The target is an unannotated protein from an Actinomycetes bacterium.

Target sequence: MEAAGGGAIVCMSSIAAQEEFAGPGSFGPMKAAMTAYASNLSQSLAPKGIRVNVVSPGPVFFEGGNWDTIKTHMEAFYDATVAKMPLKRLGQPNEVANAIAFLASPAASLITGANLVIDGGYTKRIKF

Starting minibinder sequence: QKKDYALLFIVESPKSEEELREELEEFVEEMGIDRPELESYDDDDDDDRKKYVVIFYLDDIEELAKVAEYLIEKFDDDDDYVIAVVV

Predicted complex (target, then binder):
Amino acid sequence: MEAAGGGAIVCMSSIAAQEEFAGPGSFGPMKAAMTAYASNLSQSLAPKGIRVNVVSPGPVFFEGGNWDTIKTHMEAFYDATVAKMPLKRLGQPNEVANAIAFLASPAASLITGANLVIDGGYTKRIKF
Amino acid sequence: QKKDYALLFIVESPKSEEELREELEEFVEEMGIDRPELESYDDDDDDDRKKYVVIFYLDDIEELAKVAEYLIEKFDDDDDYVIAVVV
């Protein structure tokens, strides 16, 4: 990791994304660990001009993926998941990739220590 | 050659090293980007799953987004991974 005159670090974990659906209103251990780690790094690396951020996606749909399989074999669960999302759809791979790219770019120059949740509003609407 | 971005892809996958190299080489040839570095780690508790570190060296944000999208789409159910971008 290298910081000649500034830099950025953006992290995303598939395991942390899966934790979003372990249970209603739950805060996953991997998500908590990544957030804490990024916060600590952002403070220690800021004097060097290095920003540190996390992307936390919700469910992502693409053909052949996990949620495609769920839609095919567990349609009621899929429909219930969509119904809980304020935007009424799952995300797409390019939407997650774009968030990573944004946080890495100069357009995010004041953003450090953040956890950017990109889940269509799912986690902020806890209904059991 | 000096690049502005490095994308680290750390993955535990059932793919063999040969399968992974072939898929990555096909992708980077299609995209017109440099071949990534690939390291495999076989000191495993599970013979069915291999651990890899892949490093892409990229010119700009547009390439970074396309690589990230590809990786998110191609590695799912049987794979645990981390994407880390360093600028």

All structures and binding effects here are computed predictions; none has been measured.

Q: Binder E69 touches target P93 and N94, binder D80 touches target I15, and binder I83 shares a backbone hydrogen bond with target M12. Is the E69->D + D80->R + I83->L mutant a poorer binder than the starting design?

A: Yes, it is predicted to be poorer, so the start remains the running best. Binder D69 and L83 keep the old contacts, and D69 adds a hydrogen bond to the target's N94 backbone. R80 leaves target I15, a possible source of the loss.

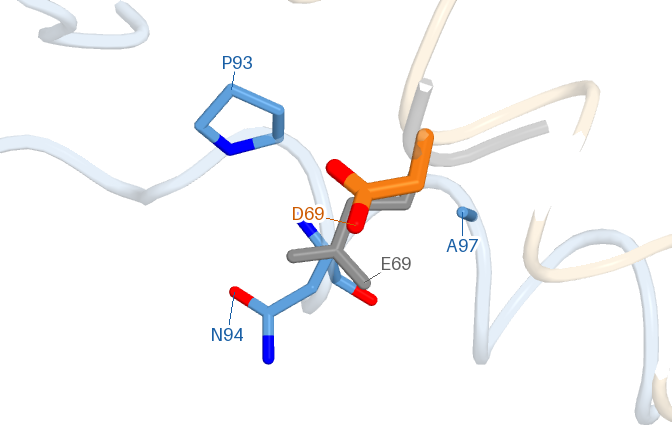
E69->D near target P93, N94 and A97, with the old side chain gray, the new one orange and target residues blue. Each close-up shows one of several predicted models, with close polar atoms joined by dashes; the text goes by what most predictions agree on, which may be fewer bonds.

Q: On the binder's second helix, L64 meets target A101 and E73 meets target F62 and P93; on its fourth strand, V85 pairs backbones with target V10. True or false: L64->F + E73->R + V85->W weakens binding.

A: True, predicted binding is far weaker, and the mutant is dropped. The binder shifts, with W85 now bonding to target A8 and binder I83 taking over target V10. The bulky new rings may force the strand out of register.

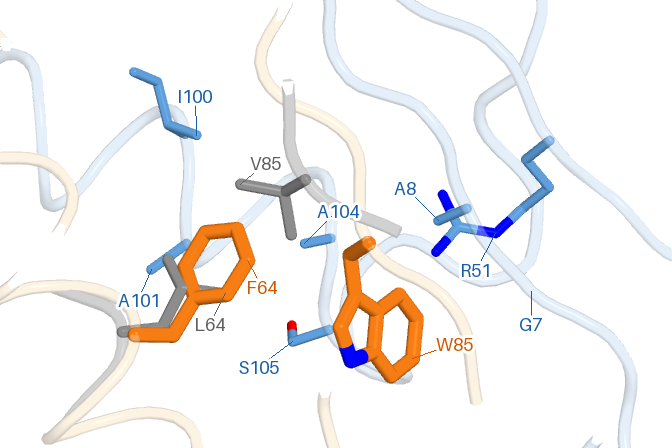
V85->W and L64->F with target G7, A8, R51, I100, A101, A104 and S105.

Q: Binder A65 grazes target A97, N98 and A101, while binder D76 rests on target F62 and binder V82 on target S13. Any binding penalty from A65->K + D76->G + V82->E?

A: None is predicted, and no bonus either, so the running best stands. K65 settles against target A101, while G76 and E82 make only faint contact. Small gains and losses may cancel.

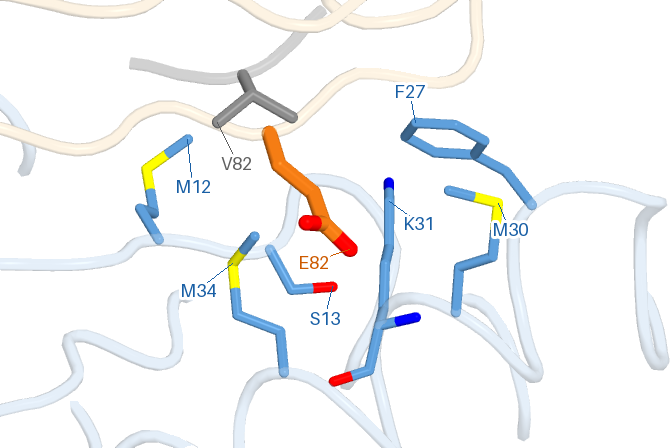
V82->E with target M12, S13, F27, M30, K31 and M34.

Q: Binder loop residue D77 hydrogen-bonds to the target's N66 backbone. Binder V86 touches target M1, and binder V87 bonds to target A8 and touches target A104. How does D77->L + V86->F + V87->I affect recognition of the target?

A: Recognition suffers in the prediction, and the replacements are discarded. L77, whose side chain cannot hydrogen-bond, moves to target V60. The backbone bond to target A8 passes to F86, and binder Y81 loses target S14, suggesting disturbed pairing at both ends of the strand.

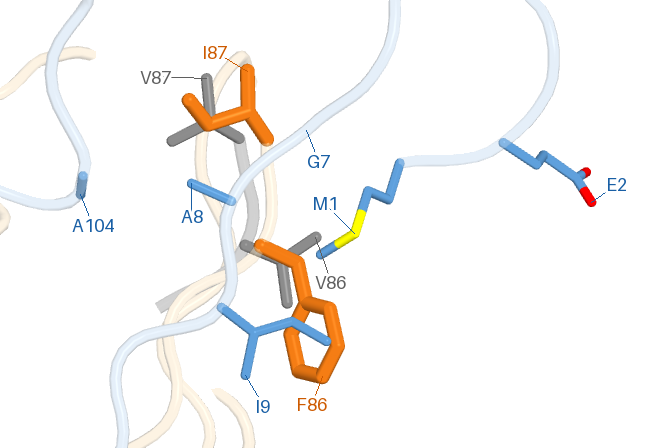
V87->I and V86->F with target M1, E2, G7, A8, I9 and A104.

Q: Binder E69 lies against target P93 and N94. Binder Y81 and I83 both touch target M12 and bond to the backbones of target S14 and M12, respectively. What's the likely effect of E69->H + Y81->S + I83->R?

A: Likely a large loss in binding, so nothing is kept. H69 retains its neighbours, but the binder moves, S81 has no lasting contact, and R83 only brushes target F27 and M30. Taking nonpolar side chains away from target M12 probably loosens the strand.

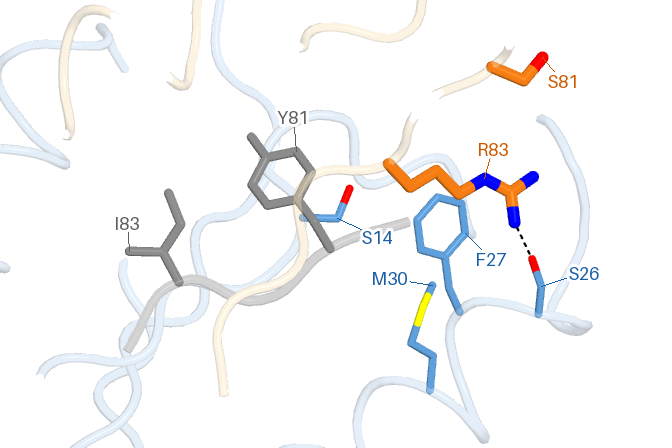
I83->R and Y81->S with target S14, S26, F27 and M30, the old binder overlaid on the new pose.

Q: Binder L64 contacts target A101, binder D80 target I15, and binder Y81 target M12 and S14. Is the L64->E + D80->Q + Y81->F mutant a poorer binder than the running best?

A: Yes, far poorer by prediction, and it is set aside. No reliable bound arrangement emerges, so there are no new contacts to interpret. A charge beside the nonpolar target A101 is one plausible problem, though the other replacements may also matter.

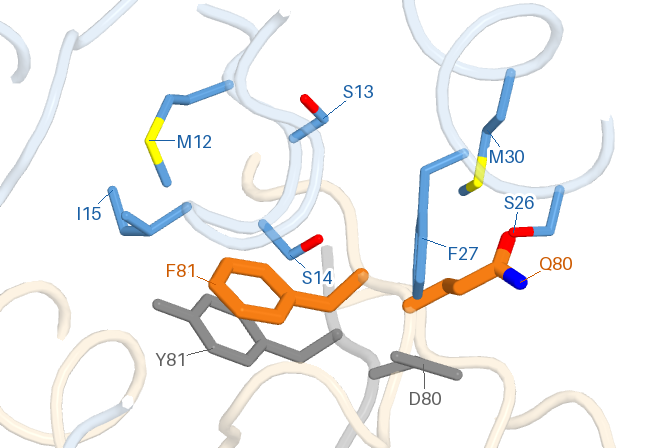
D80->Q and Y81->F with target M12, S13, S14, I15, S26, F27 and M30.

Q: Binder A68 sits on target A97, binder E73 on target F62 and P93, and binder V85 pairs with target V10. True or false: A68->G + E73->I + V85->G makes a weaker binder.

A: True, modelled binding weakens, and the running best stays. I73 holds the same partners, but the binder repositions, G68 leaves target A97 and G85 loses its backbone bond. Glycine offers no side chain for packing, and its flexibility may destabilise both helix and strand.

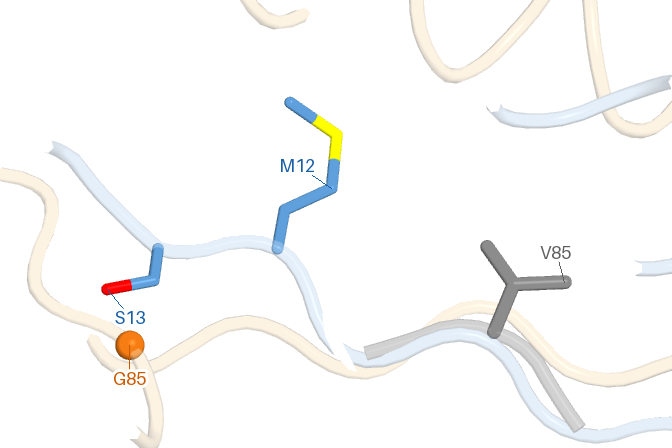
V85->G with target M12 and S13, the old binder overlaid on the new pose.

Q: Binder I61 touches target A101, A104 and S105, binder E69 touches target P93 and N94, and binder A84 scarcely reaches target V10 and C11. Any binding penalty from I61->L + E69->K + A84->I?

A: None; the prediction is a bonus, and this becomes the running best. L61 keeps target A101 and S105, K69 keeps both partners, and I84 now rests against target C11. A larger, strand-favoring side chain at 84 could explain the gain, although its contribution is not isolated.

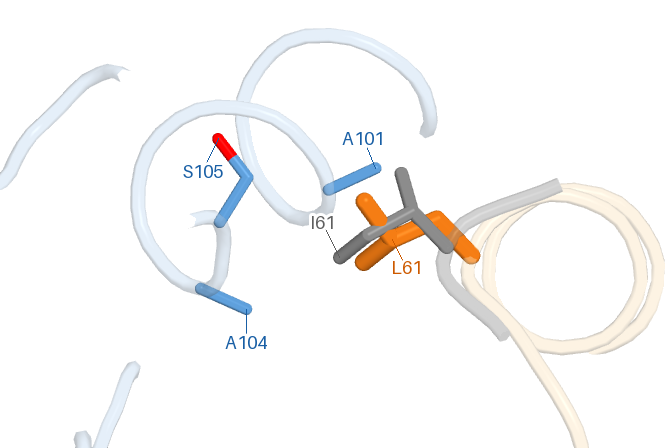
I61->L with target A101, A104 and S105.

Q: Binder A65 skims target A97, N98 and A101, binder D77 hydrogen-bonds to target N66, and binder D79 grazes target S14. Could you help me understand how A65->M + D77->L + D79->I affects recognition?

A: Predicted recognition suffers badly, and the mutant is rejected. M65 reaches target A101, L77 again turns to target V60, and I79 brushes target K31. The strand loses backbone bonds to target S14 and M12. Both mutants carrying L77 lose the S14 bond, hinting that a polar anchor in the loop helps seat the strand.

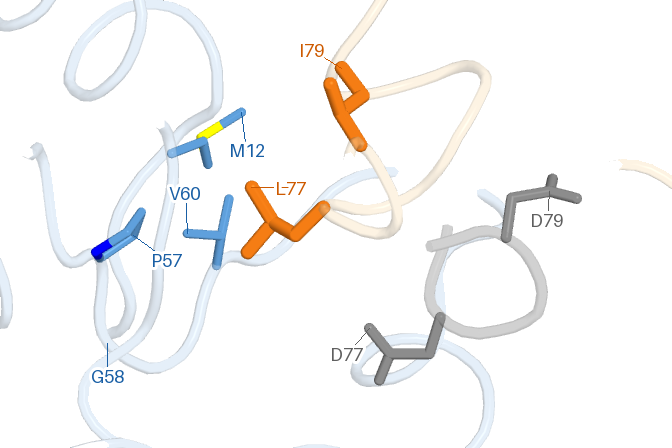
D77->L and D79->I with target M12, P57, G58 and V60, the old binder overlaid on the new pose.

Q: Binder I72 nestles among target M12, P93 and V96, binder D76 now bonds to the target's N66 backbone, and binder Y81 engages target M12 and S14. What's the likely effect of I72->V + D76->T + Y81->H?

A: Likely a loss in binding, leaving the running best unchanged. V72 and H81 both lose target M12, and T76 trades its hydrogen bond for contact with target F62. Poorer coverage of the hydrophobic methionine may contribute.

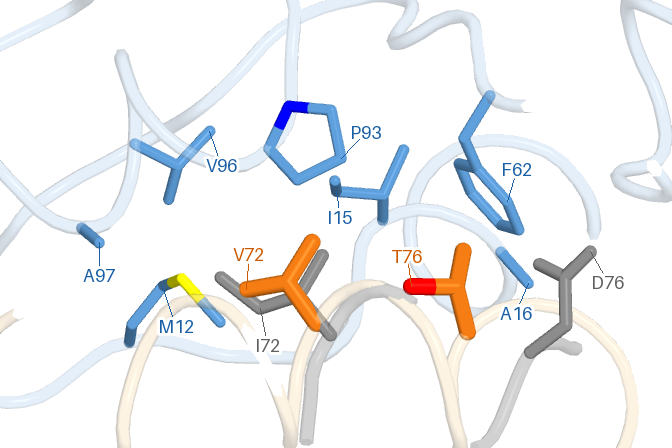
I72->V and D76->T with target M12, I15, A16, F62, P93, V96 and A97.

Q: Binder I72 contacts target M12, P93 and V96, binder V82 target S13, and binder I84 target C11. Is the I72->Y + V82->A + I84->V mutant a poorer binder than the running best?

A: Yes, it is computed to be poorer and goes no further. Y72 adds target V60 and F62, and V84 keeps target C11, but A82 makes little contact and binder D77 no longer lies against target N66. Tyrosine may crowd the site, or trimming the strand may cost more than the ring adds.

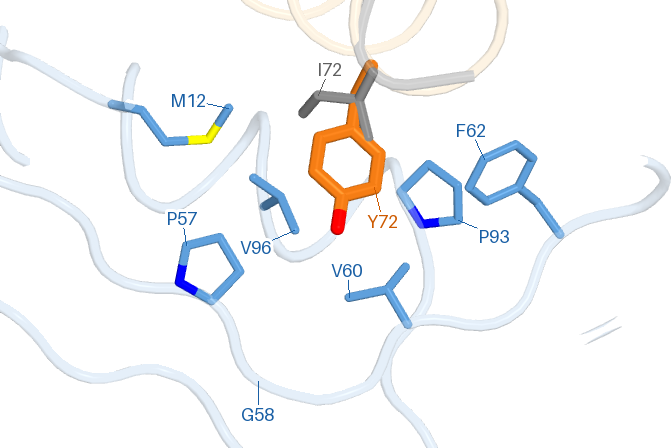
I72->Y with target M12, P57, G58, V60, F62, P93 and V96.

Q: Binder D76 and D77 both hydrogen-bond to target N66, while binder Y81 touches target M12 and pairs with target S14. True or false: D76->E + D77->P + Y81->R weakens binding.

A: True, binding is expected to weaken, so these are not adopted. E76 preserves its bond, but P77 merely grazes target K31, and R81 keeps target M12 while losing S14. Proline's rigidity may bend the loop away from the target and unsettle the start of the strand.

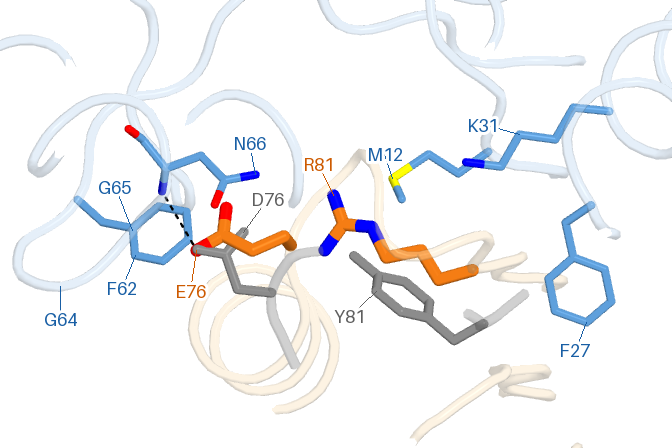
D76->E and Y81->R with target M12, F27, K31, F62, G64, G65 and N66.

Q: Binder A68 faces target A97, binder V82 touches target S13, and binder I83 pairs backbones with target M12. Any binding penalty from A68->D + V82->I + I83->V?

A: Yes, a heavy predicted penalty, and the running best stands. The binder cannot be placed on the target with confidence. Since the strand replacements are conservative, the likeliest suspect is aspartate's charge against a nonpolar part of the target helix.

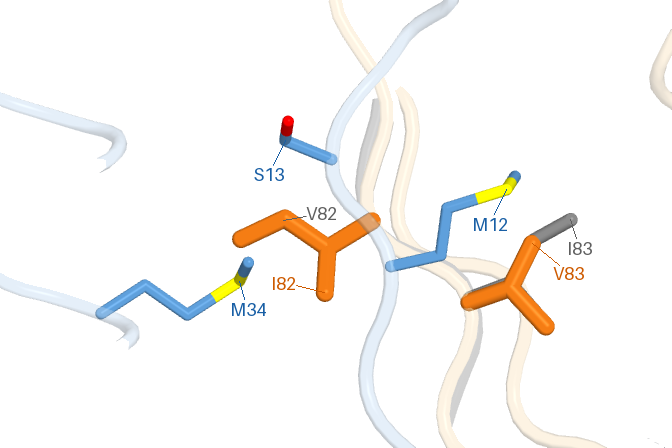
V82->I and I83->V with target M12, S13 and M34.

Q: Binder L61 meets target A101 and S105, binder V82 target S13, and binder I84 target C11. What does L61->Q + V82->S + I84->W do to recognition?

A: Modelled recognition suffers, and the mutant is dropped. W84 reaches target Y37 as well as C11, but Q61 loses target A101 and S82 makes only glancing contacts. The nonpolar packing given up may outweigh anything tryptophan brings.

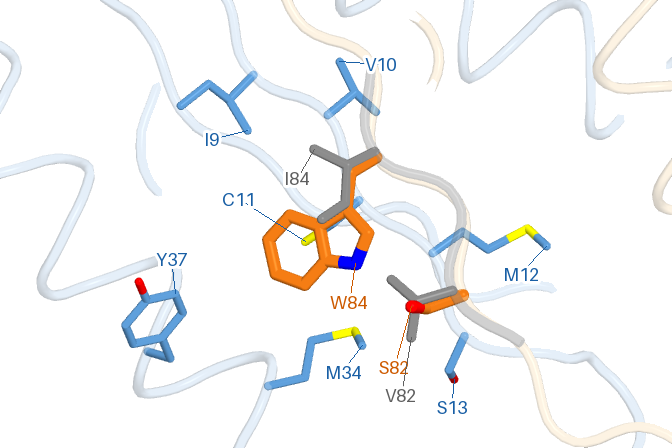
I84->W and V82->S with target I9, V10, C11, M12, S13, M34 and Y37.

Q: Binder A65 lightly contacts target A97, N98 and A101, binder E73 leans on target F62 and P93, and binder V85 pairs with target V10. What's the likely effect of A65->E + E73->V + V85->T?

A: Likely a loss in binding, so none carries forward. E65 lies against target A97 and N98, V73 and T85 keep their partners, and binder L61 slips off target A101. These modest changes do not clearly explain the result.

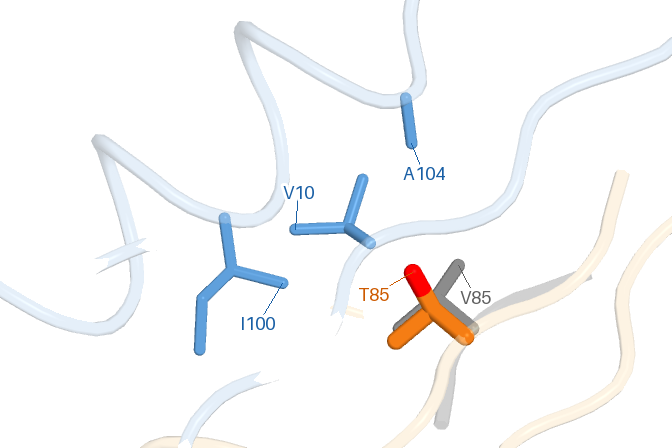
V85->T with target V10, I100 and A104.

Q: Binder A68 touches target A97, binder D77 hydrogen-bonds to target N66, and binder V82 touches target S13. Is the A68->V + D77->N + V82->E mutant a poorer binder than the running best?

A: No, it is predicted to bind better and becomes the running best. V68 extends to target I100, while N77 touches target G65 and bonds to the target's N66 backbone. E82 hydrogen-bonds to target S13 and reaches target M34. Fuller nonpolar packing and well-placed polar groups may both help. V82->E also appeared in an earlier neutral mutant, so it does not guarantee a gain.

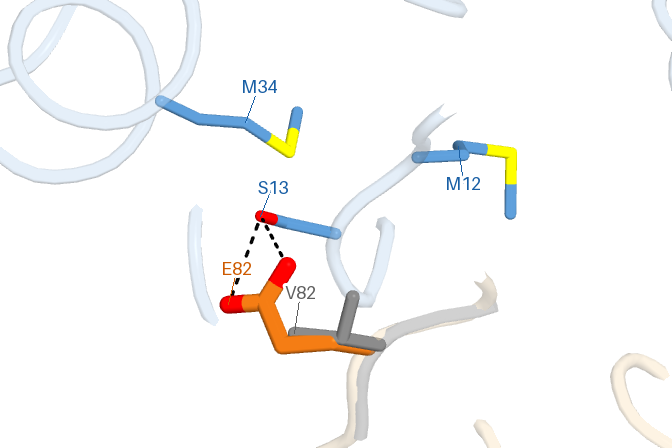
V82->E with target M12, S13 and M34.

Q: Binder P14 has no stable target contact, binder D80 now only skims target S14 and A17, and binder V87 bonds to target A8 and rests on target A8 and A104. True or false: P14->K + D80->N + V87->A makes a weaker binder.

A: False, predicted binding is stronger, and all three replacements join the running best. K14 stays out of contact, N80 remains peripheral, and A87 keeps the backbone bond without the packing. Binder V86 regains target M1, but the contacts offer little explanation for the gain.

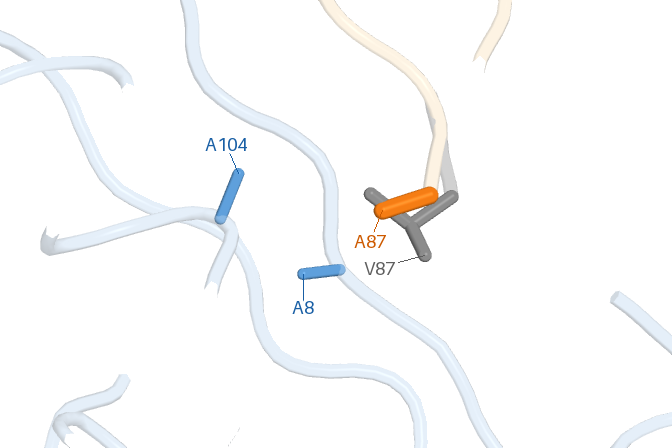
V87->A with target A8 and A104.

Q: Binder D79 grazes target S14, binder E82 touches target S13, and binder V85 pairs with target V10 and contacts target I100. Any binding penalty from D79->Y + E82->V + V85->E?

A: Yes, a large computed penalty, so the mutant is discarded. The binder shifts: Y79 finds no steady partner, V82 bonds to the target's M12 backbone, and E85 only brushes target A8. Binder N77 also loses its bond to target N66. Valine at 82 was tolerated earlier, so suspicion falls more on the charge placed beside target I100.

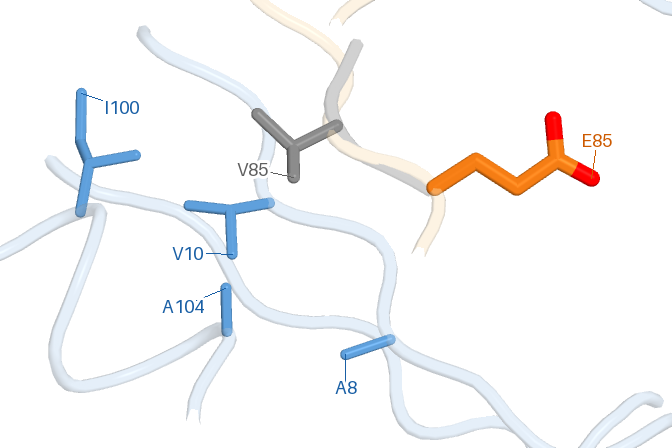
V85->E with target A8, V10, I100 and A104.

The overall best design combines I61->L + E69->K + A84->I with A68->V + D77->N + V82->E and P14->K + D80->N + V87->A. It is predicted to bind far better than the start, with a confidently modelled interface.

Final sequence: QKKDYALLFIVESKKSEEELREELEEFVEEMGIDRPELESYDDDDDDDRKKYVVIFYLDDLEELAKVVKYLIEKFDNDDNYEIIVVA

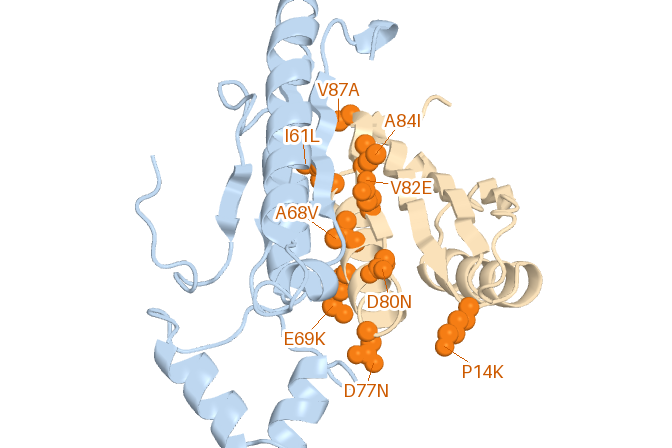
The whole final complex, with the target pale blue, the binder pale orange and side chains that differ from the start as orange spheres.

The predictions favor a binder that lays a strand alongside the target's, with binder positions 81, 83, 85 and 87 hydrogen-bonded to the backbones of target S14, M12, V10 and A8. The preferred strand has tyrosine at 81 against target M12 and branched nonpolar side chains at 83 to 85. Binder position 82 accepts valine or glutamate, and alanine suffices at 87.

On the binder's helix, they favor medium-sized aliphatic side chains: L61 and L64 against target A101, V68 against target A97 and I100, and I72 among target M12, P93 and V96. In the connecting loop they favor short hydrogen-bonding side chains, with binder D76 reaching the backbones of target I15 and A16 in the final design, and binder N77 that of target N66.

Because replacements always come in groups, these preferences are inferences. With that caution, the predictions argue against charges at binder positions 64, 68, 83 and 85, glycine at 68 or 85, large rings at 72 or 85, leucine or proline at 77, and giving up the tyrosine at 81.